# A three-helix minibinder against a sugar transporter subunit

The starting design is a 68-residue minibinder aimed at subunit IIB of a PTS mannose/fructose/sorbose transporter from Erysipelotrichaceae. Its first helix lies along a target helix, while its third helix and tail reach neighbouring loops. Binding verdicts come from predicted structures, so shapes and outcomes alike are computed, not measured.

Target: MQKVLISEIHQNREEETRMIRLLRIDERLIHGQVATTWTRQLGVNAIVVANDEAADNELVTMTLRMAAPPGIRVAVKNLRGAVNLLNDKRIADMKILIVADKPKDALELVRQVPGIPSVNIGNFGRVGDRHQRRSLTENFSASEEELEQLREMAELVRCEVQVLPTLPKRDLKQFL

Starting binder: PSRMKKFAARLWLKIQRGEIPPEDITEETVKERISNHFPGEFTEEELDRKAKKLYPATMEYIKWLKKN

The two are predicted to dock like this:
């Protein structure tokens, strides 16, 4: 009994001090009240956007910085740069939300960045070639290639479907 | 960053937030928005050049928002 209580207290303390609080997949990266709600719920002080196209476009980067809530630092990096930053010990005291816009990039982050506690699936796959995509929820659809990436990711880390923190969490494996 | 870049980023943020429908974005409406934000600062020729540059970039941004 007492060993279990001490273990639970120790585990809760590690969760509160963890640098990376979540990796979120969201096709819009940082947008609207969804970003504000998630940053508040997670208690983060920084967002790392891992996206090659966004990092290569000054206006997109500036727009993403403006989209973040006040007091939240934003780093927009290409995928390799995000991996390098997230492995840098000099930022270990930051509290970070990582955002990617597609399963391929999220899977690479999970493989290359230690300490990602879970992956959150937000809005993804609503636009484009619908005939090649399977609708998993009203906000989430995926191609066969993306489903394979999600299956692989779910074997590596806990994955949950949840657009807003106030909604029920649903295990991604239930949709795969 | 220049005042024009800040204007462009704010325009794109409004589009991302849904405050401006993408169908309302044309070269002429972009020109009008530039003129209204910088009253008296640019000639018609300067406004034309700025709109001709910003409009295609804005349409590429809209396309990027809808990818996936």
């Amino acid at each position: 009994m007492q060993k279990v209580l001490i273990s639970e207290i120790h585990q809760n303390r590690e969760e509160e001090t963890r640098m990376i609080r979540l990796l979120r997949i969201d096709e819009r990266l940082i947008h609207g009240q969804v970003a504000t709600t998630w940053t508040r719920q997670l208690g983060v002080n920084a967002i790392v956007v891992a996206n090659d196209e966004a990092a290569d476009n000054e206006l997109v980067t500036m727009t993403l910085r403006m989209a973040a809530p006040p007091g939240i630092r934003v780093a927009v990096k290409n995928l390799r740069g995000a991996v390098n930053l997230l492995n840098d010990k000099r930022i270990a005291d930051m509290k970070i939300l990582i955002v990617a816009d597609k399963p391929k990039d999220a899977l690479e982050l999970v493989r290359q960045v230690p300490g990602i506690p879970s992956v959150n699936i937000g809005n993804f796959g609503r636009v484009g070639d619908r005939h090649q995509r399977r609708s998993l929820t009203e906000n989430f659809s995926a191609s066969e290639e993306e489903l394979e990436q999600l299956r692989e990711m779910a074997e590596l880390v806990r994955c949950e479907v949840q657009v807003l923190p106030t909604l029920p969490k649903r295990d991604l494996k239930q949709f795969l | 960053p220049s005042r024009m870049k800040k204007f462009a980023a704010r325009l794109w943020l409004k589009i991302q937030r849904g405050e401006i429908p993408p169908e309302d974005i044309t070269e002429e409406t972009v020109k009008e928005r530039i003129s209204n934000h910088f009253p008296g600062e640019f000639t018609e020729e300067e406004l034309d050049r700025k709109a001709k540059k910003l409009y295609p970039a804005t349409m590429e941004y809209i396309k990027w928002l809808k990818k996936n």

The binder's Ala8, Ala9, Trp12 and Leu13 cover a largely greasy target surface made of Leu59, Val60, Met62, Thr63 and Met66. Binder lysines at either end pair with the target's Glu58 and Asp101.

All mutations are in the binder. Each mutant is compared with its parent sequence, the best design up to that point.

## The first helix and the tail

Mutant 1. Lys5 pairs with the target's Glu58, Ala8 touches Leu59, Ala9 meets Met62 and Met66, and Lys67 pairs with Asp101. What do Lys5 to Pro, Ala8 to Asp, Ala9 to Pro and Lys67 to His do to predicted affinity?

Result: They reduce it sharply, and no reliable pose emerges. Prolines probably disrupt the helix, and aspartate suits a leucine neighbour poorly.

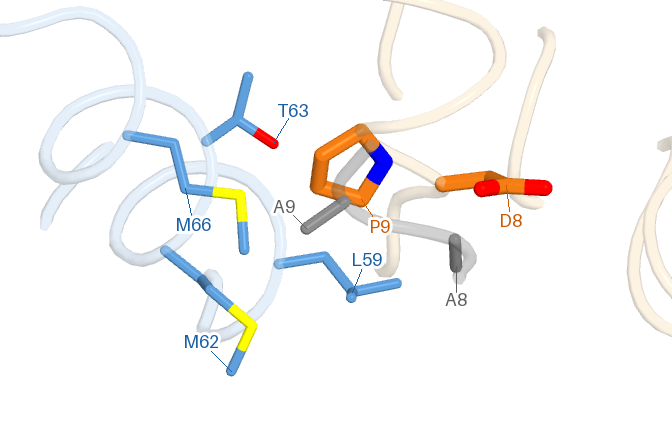
Ala9 to Pro and Ala8 to Asp, overlaid on the parent's pose near target Leu59, Met62, Thr63 and Met66, with old side chains gray, new ones orange and target residues blue. Here and below, any dashes link polar atoms that lie close in one sampled model; only those that persist from model to model count as bonds in the text.

Mutant 2. Besides Lys5's salt bridge, Lys6 grazes the target's Met62 and Met66, and Asn68 rests against Glu27. Do Lys5 to Gln, Lys6 to Arg and Asn68 to Asp strengthen or weaken the modelled complex?

Result: They weaken it. Gln5 hydrogen-bonds to Glu58 without the charge pairing, and Arg6 stays peripheral. Asp68 leaves Glu27, perhaps repelled by its like charge.

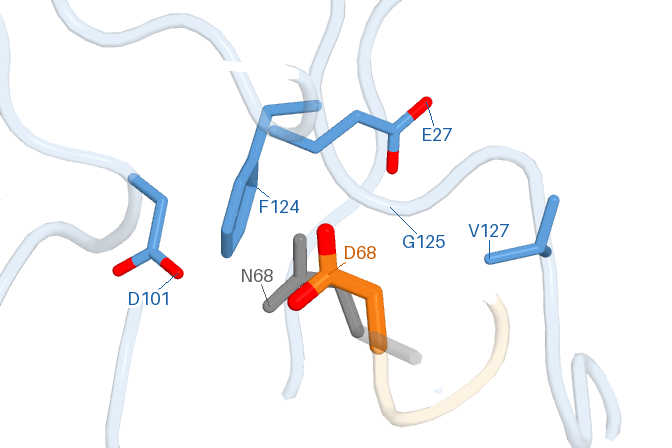
Asn68 to Asp, with target Glu27, Asp101 and Val127.

Mutant 3. Lys6, Ala9 and Arg10 all border the target's Met66, and Asn68 meets Glu27. Up, down or flat: predicted binding after Lys6 to Ile, Ala9 to Arg, Arg10 to Ile and Asn68 to Asp?

Result: Far down, with no dependable placement. One suspect is Arg9, long and charged where alanine fitted against methionines.

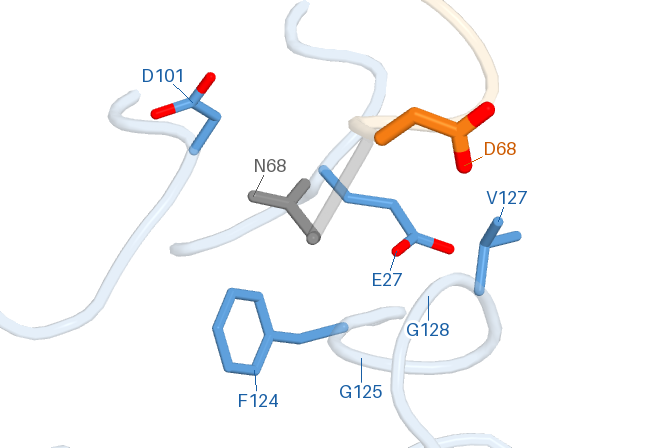
Asn68 to Asp, overlaid on the parent's pose near target Glu27 and Asp101.

Mutant 4. Lys5 and Lys67 make salt bridges, Lys6 skims the target's methionines, and Ala8 touches its Leu59. Would Lys5 to Asn, Lys6 to Leu, Ala8 to Glu and Lys67 to His strengthen the predicted grip?

Result: No, they weaken it greatly, and the pose is uncertain. Removing both lysine charges while adding an acid near the target's Glu58 may be responsible.

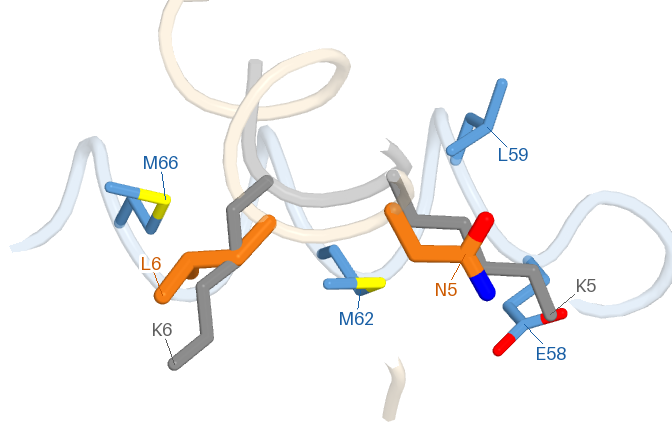
Lys5 to Asn and Lys6 to Leu, with target Glu58, Leu59, Met62 and Met66.

## The aromatic core and its edges

Mutant 5. Trp64 spans the target's Leu29, Glu53, Ala54 and Val60, while Lys67 pairs with Asp101. With Trp64 to Phe and Lys67 to Arg, does the modelled binder hold on any differently?

Result: Yes, it holds less well. Arg67 keeps the salt bridge, but Phe64 loses Leu29 and Ala54. That smaller footprint may matter in this setting.

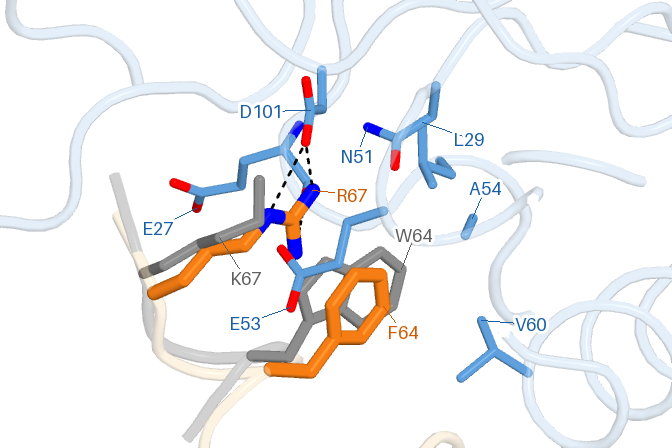
Trp64 to Phe and Lys67 to Arg, with target Leu29, Glu53, Ala54, Val60 and Asp101.

Mutant 6. Leu13 lies against the target's Thr63, Met66 and Ala67, Lys5 pairs with Glu58, and Trp64 covers the Val60 patch. What do Lys5 to Leu, Leu13 to Ala and Trp64 to Ser do to predicted affinity?

Result: They reduce it. Leu5 touches Glu58 and Leu59 without a salt bridge, Ala13 reaches only Met66, and Ser64 has no lasting contact. The binder's Trp12 and Tyr61 also leave Val60, suggesting a looser core.

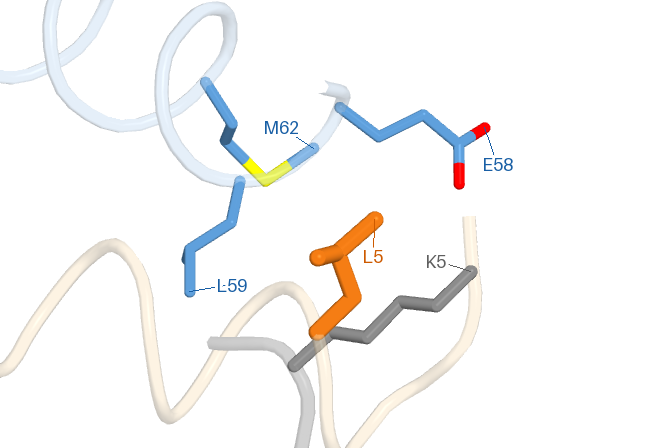
Lys5 to Leu, with target Glu58, Leu59 and Met62.

Mutant 7. Gln16 touches the target's His31 and hydrogen-bonds to Ile30's backbone. Lys6 grazes the methionines, Lys67 pairs with Asp101, and Asn68 meets Glu27. Do Lys6 to Tyr, Gln16 to Asn, Lys67 to Arg and Asn68 to Leu strengthen or weaken the modelled complex?

Result: They strengthen it, and this becomes the parent sequence. Tyr6 settles against Met66, Asn16 makes a backbone hydrogen bond with Arg28, and Arg67 lies against Asp101 while keeping the salt bridge. Leu68 finds no steady partner. Aromatic rings suit methionine, so Tyr6 may help, but no mutation is tested alone.

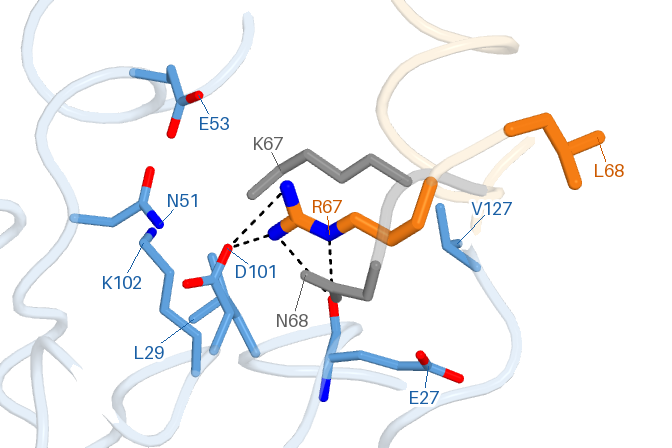
Lys67 to Arg and Asn68 to Leu, with target Glu27, Asp101 and Val127.

Mutant 8. Leu13 covers the target's Thr63, Met66 and Ala67, and Tyr61 touches Val60. Up, down or flat: predicted binding after Leu13 to Gln and Tyr61 to Leu?

Result: Steeply down, without a trustworthy pose. A polar amide on a greasy patch and the loss of a ring could both contribute.

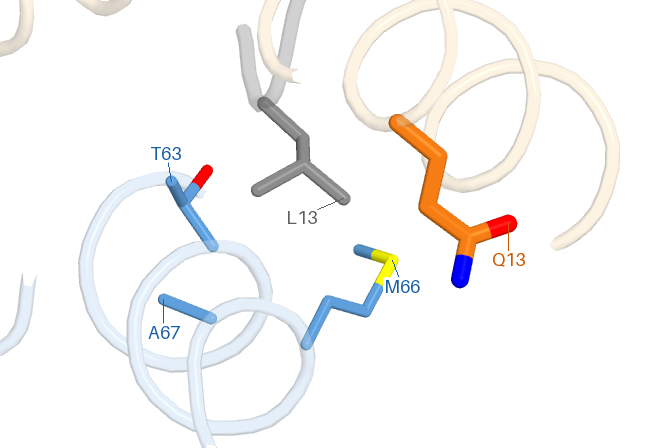
Leu13 to Gln, with target Thr63, Met66 and Ala67.

## Along the target helix

Mutant 9. Ala9 sits against the target's methionines and now makes a backbone hydrogen bond with Thr63. Lys5 and Arg67 form salt bridges, and Leu65 brushes Arg28. Would Lys5 to Arg, Ala9 to Gly, Leu65 to Ala and Arg67 to Ala strengthen the predicted grip?

Result: No, they weaken it severely, leaving the pose unresolved. Glycine may loosen the helix, and Ala67 cannot pair with Asp101.

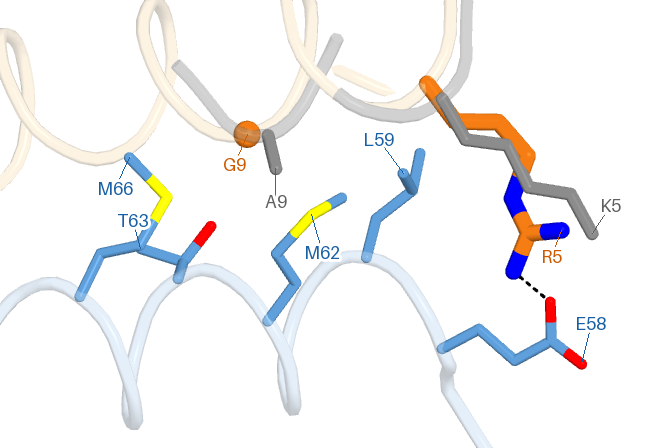
Ala9 to Gly and Lys5 to Arg, with target Glu58, Met62, Thr63 and Met66.

Mutant 10. Lys5 pairs with the target's Glu58, while the binder's Met59 has no regular partner on the target. With Lys5 to Gln and Met59 to Gln, does the modelled binder hold on any differently?

Result: Yes, it holds far less well. Gln5 only skims Glu58, Gln59 stays out of contact, and the binder's Leu13 loses Thr63. The missing salt bridge is a likely cost, though Met59 might also support the binder's fold.

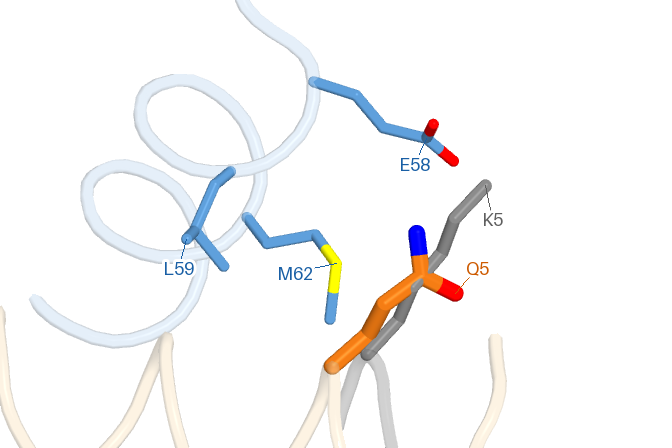
Lys5 to Gln, with target Glu58, Leu59 and Met62.

Mutant 11. Pro1 and Ala9 touch the target's Met62, Asn16 bonds with Arg28, and Lys66 grazes Val127. What do Pro1 to Glu, Ala9 to Val, Asn16 to Asp and Lys66 to Arg do to predicted affinity?

Result: They reduce it greatly. Glu1 disengages and the binder's Arg10 loses Met66, yet Val9 touches Met62, Thr63 and Met66, Asp16 keeps the Arg28 bond, and Arg66 changes little. These contacts do not explain so large a drop.

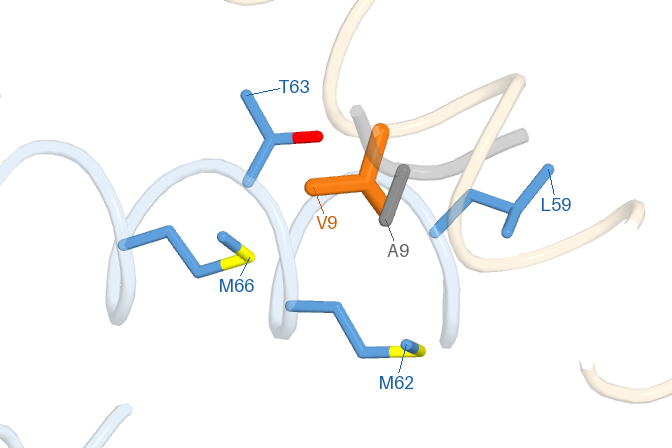
Ala9 to Val, with target Leu59, Met62, Thr63 and Met66.

Mutant 12. Tyr6 and Leu13 flank the target's Met66, Lys66 brushes Val127, and Leu68 lacks a partner. Do Tyr6 to Asn, Leu13 to Pro, Lys66 to Met and Leu68 to Phe strengthen or weaken the modelled complex?

Result: They weaken it drastically, and no convincing pose remains. A proline inside the main binding helix is the likeliest cause.

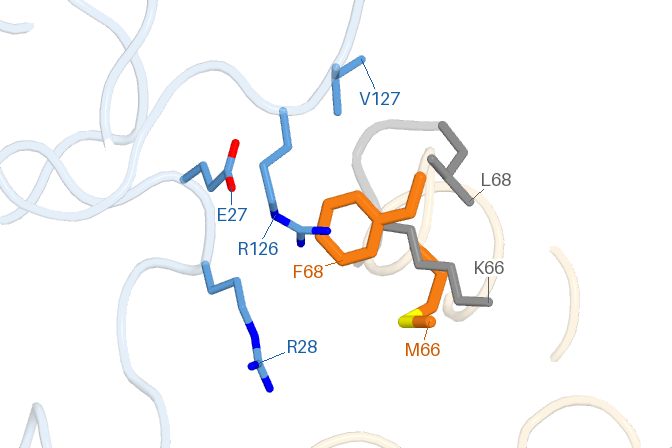
Leu68 to Phe and Lys66 to Met, overlaid on the parent's pose near target Glu27, Arg28 and Val127.

## The target loops around His31 and Asp101

Mutant 13. Trp12 covers the target's Leu59, Val60 and Thr63. Asn16 bonds with Arg28, Tyr61 touches Val60, and Arg67 pairs with Asp101. Up, down or flat: predicted binding after Trp12 to Phe, Asn16 to Tyr, Tyr61 to His and Arg67 to Asn?

Result: Far down. Tyr16 hydrogen-bonds to the Arg28 and Ile30 backbones, but Phe12 keeps only Thr63, His61 hardly reaches Val60, and Asn67 abandons Asp101. The binder's Ala9 also loses Thr63 and Met66. Those losses seem to outweigh the new bonding.

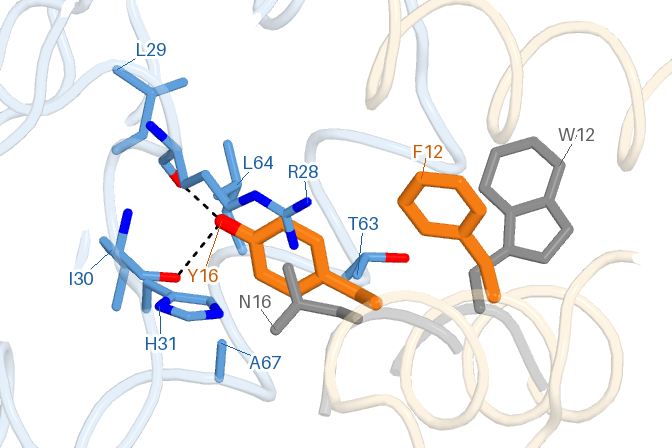
Asn16 to Tyr and Trp12 to Phe, with target Arg28, Ile30 and Thr63.

Mutant 14. Trp12 and Trp64 both touch the target's Val60, and Arg17 grazes Met66. Would Trp12 to Phe, Arg17 to Glu and Trp64 to Phe strengthen the predicted grip?

Result: Yes, and this is the new parent sequence. Phe12 keeps Leu59 and Thr63, and Phe64 keeps Glu53 and Val60. Glu17 hydrogen-bonds to the target's Gly32 backbone, and Asn16 gains a bond to Ile30's. Each phenylalanine appeared in a poorer mutant, so context evidently matters; the added loop bonds may drive the gain.

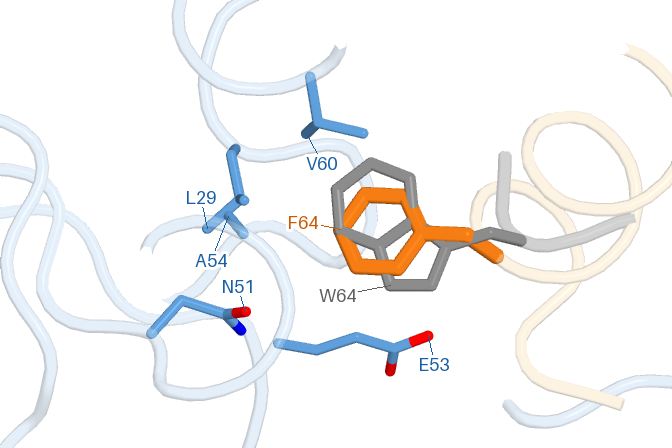
Trp64 to Phe, with target Leu29, Glu53, Ala54 and Val60.

Mutant 15. Ala57 makes no lasting contact, and Leu68 now just brushes the target's Val127. With Ala57 to Gln and Leu68 to Asn, does the modelled binder hold on any differently?

Result: Yes, it holds better, and both mutations join the parent sequence. Gln57 reaches the target's Leu59. The restored Asn68 hydrogen-bonds to Asp101's side chain and backbone and touches Phe124, while the binder's Arg67 adds a bond to Glu27's backbone. An amide plausibly suits this polar corner better than leucine.

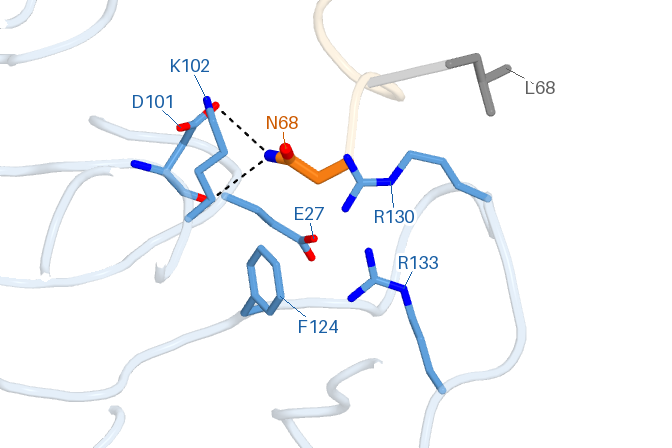
Leu68 to Asn, with the old binder overlaid on the new pose near target Glu27, Asp101 and Phe124.

Mutant 16. Lys5 pairs with the target's Glu58, Ala9 meets the methionines, Asn16 bonds with Arg28 and Ile30, and Glu60 skims Asn57. What do Lys5 to Ile, Ala9 to Gly, Asn16 to Arg and Glu60 to Asp do to predicted affinity?

Result: They reduce it sharply. Ile5 cannot form the salt bridge, Gly9 loses the methionines, and Asp60 is out of contact. Arg16 keeps Ile30 and touches His31 but drops Arg28. The binder's Glu17 also leaves His31 and Gly32, perhaps displaced by the longer arginine.

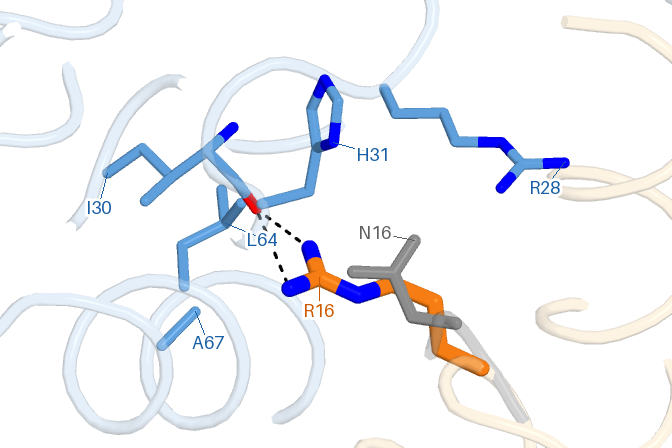
Asn16 to Arg, with target Arg28, Ile30 and His31.

## What this target wants

The best design is mutant 15, which has a confidently modelled interface and is predicted to bind far better than the start.

Its sequence: PSRMKYFAARLFLKINEGEIPPEDITEETVKERISNHFPGEFTEEELDRKAKKLYPQTMEYIKFLKRN

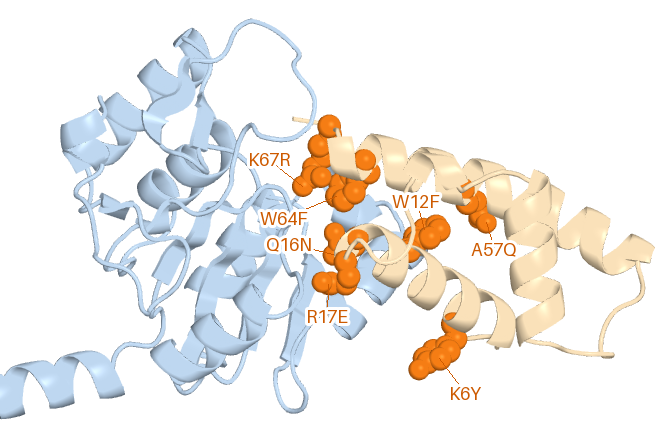
The final complex, with the target pale blue, the binder pale orange and side chains that differ from the start as orange spheres.

Most mutations were tested in groups, so these preferences are inferences. Along the target helix, the predictions favor small binder alanines at 8 and 9, Leu13 and Tyr6 against the target's Met66, and aromatic rings at 12, 61 and 64 around its Leu59 and Val60, with Gln57 alongside. Phenylalanine can suffice at 12 and 64.

At the edges, they favor binder Lys5 and Arg67 opposite the target's Glu58 and Asp101. Binder Asn16 and Glu17 supply hydrogen bonds to the target backbone from Arg28 to Gly32, and Asn68 supplies them to Asp101.

The predictions discourage prolines or glycine within the binder's first helix, acids at 8 or 68, replacing Ala9 or Leu13, and giving up either salt bridge.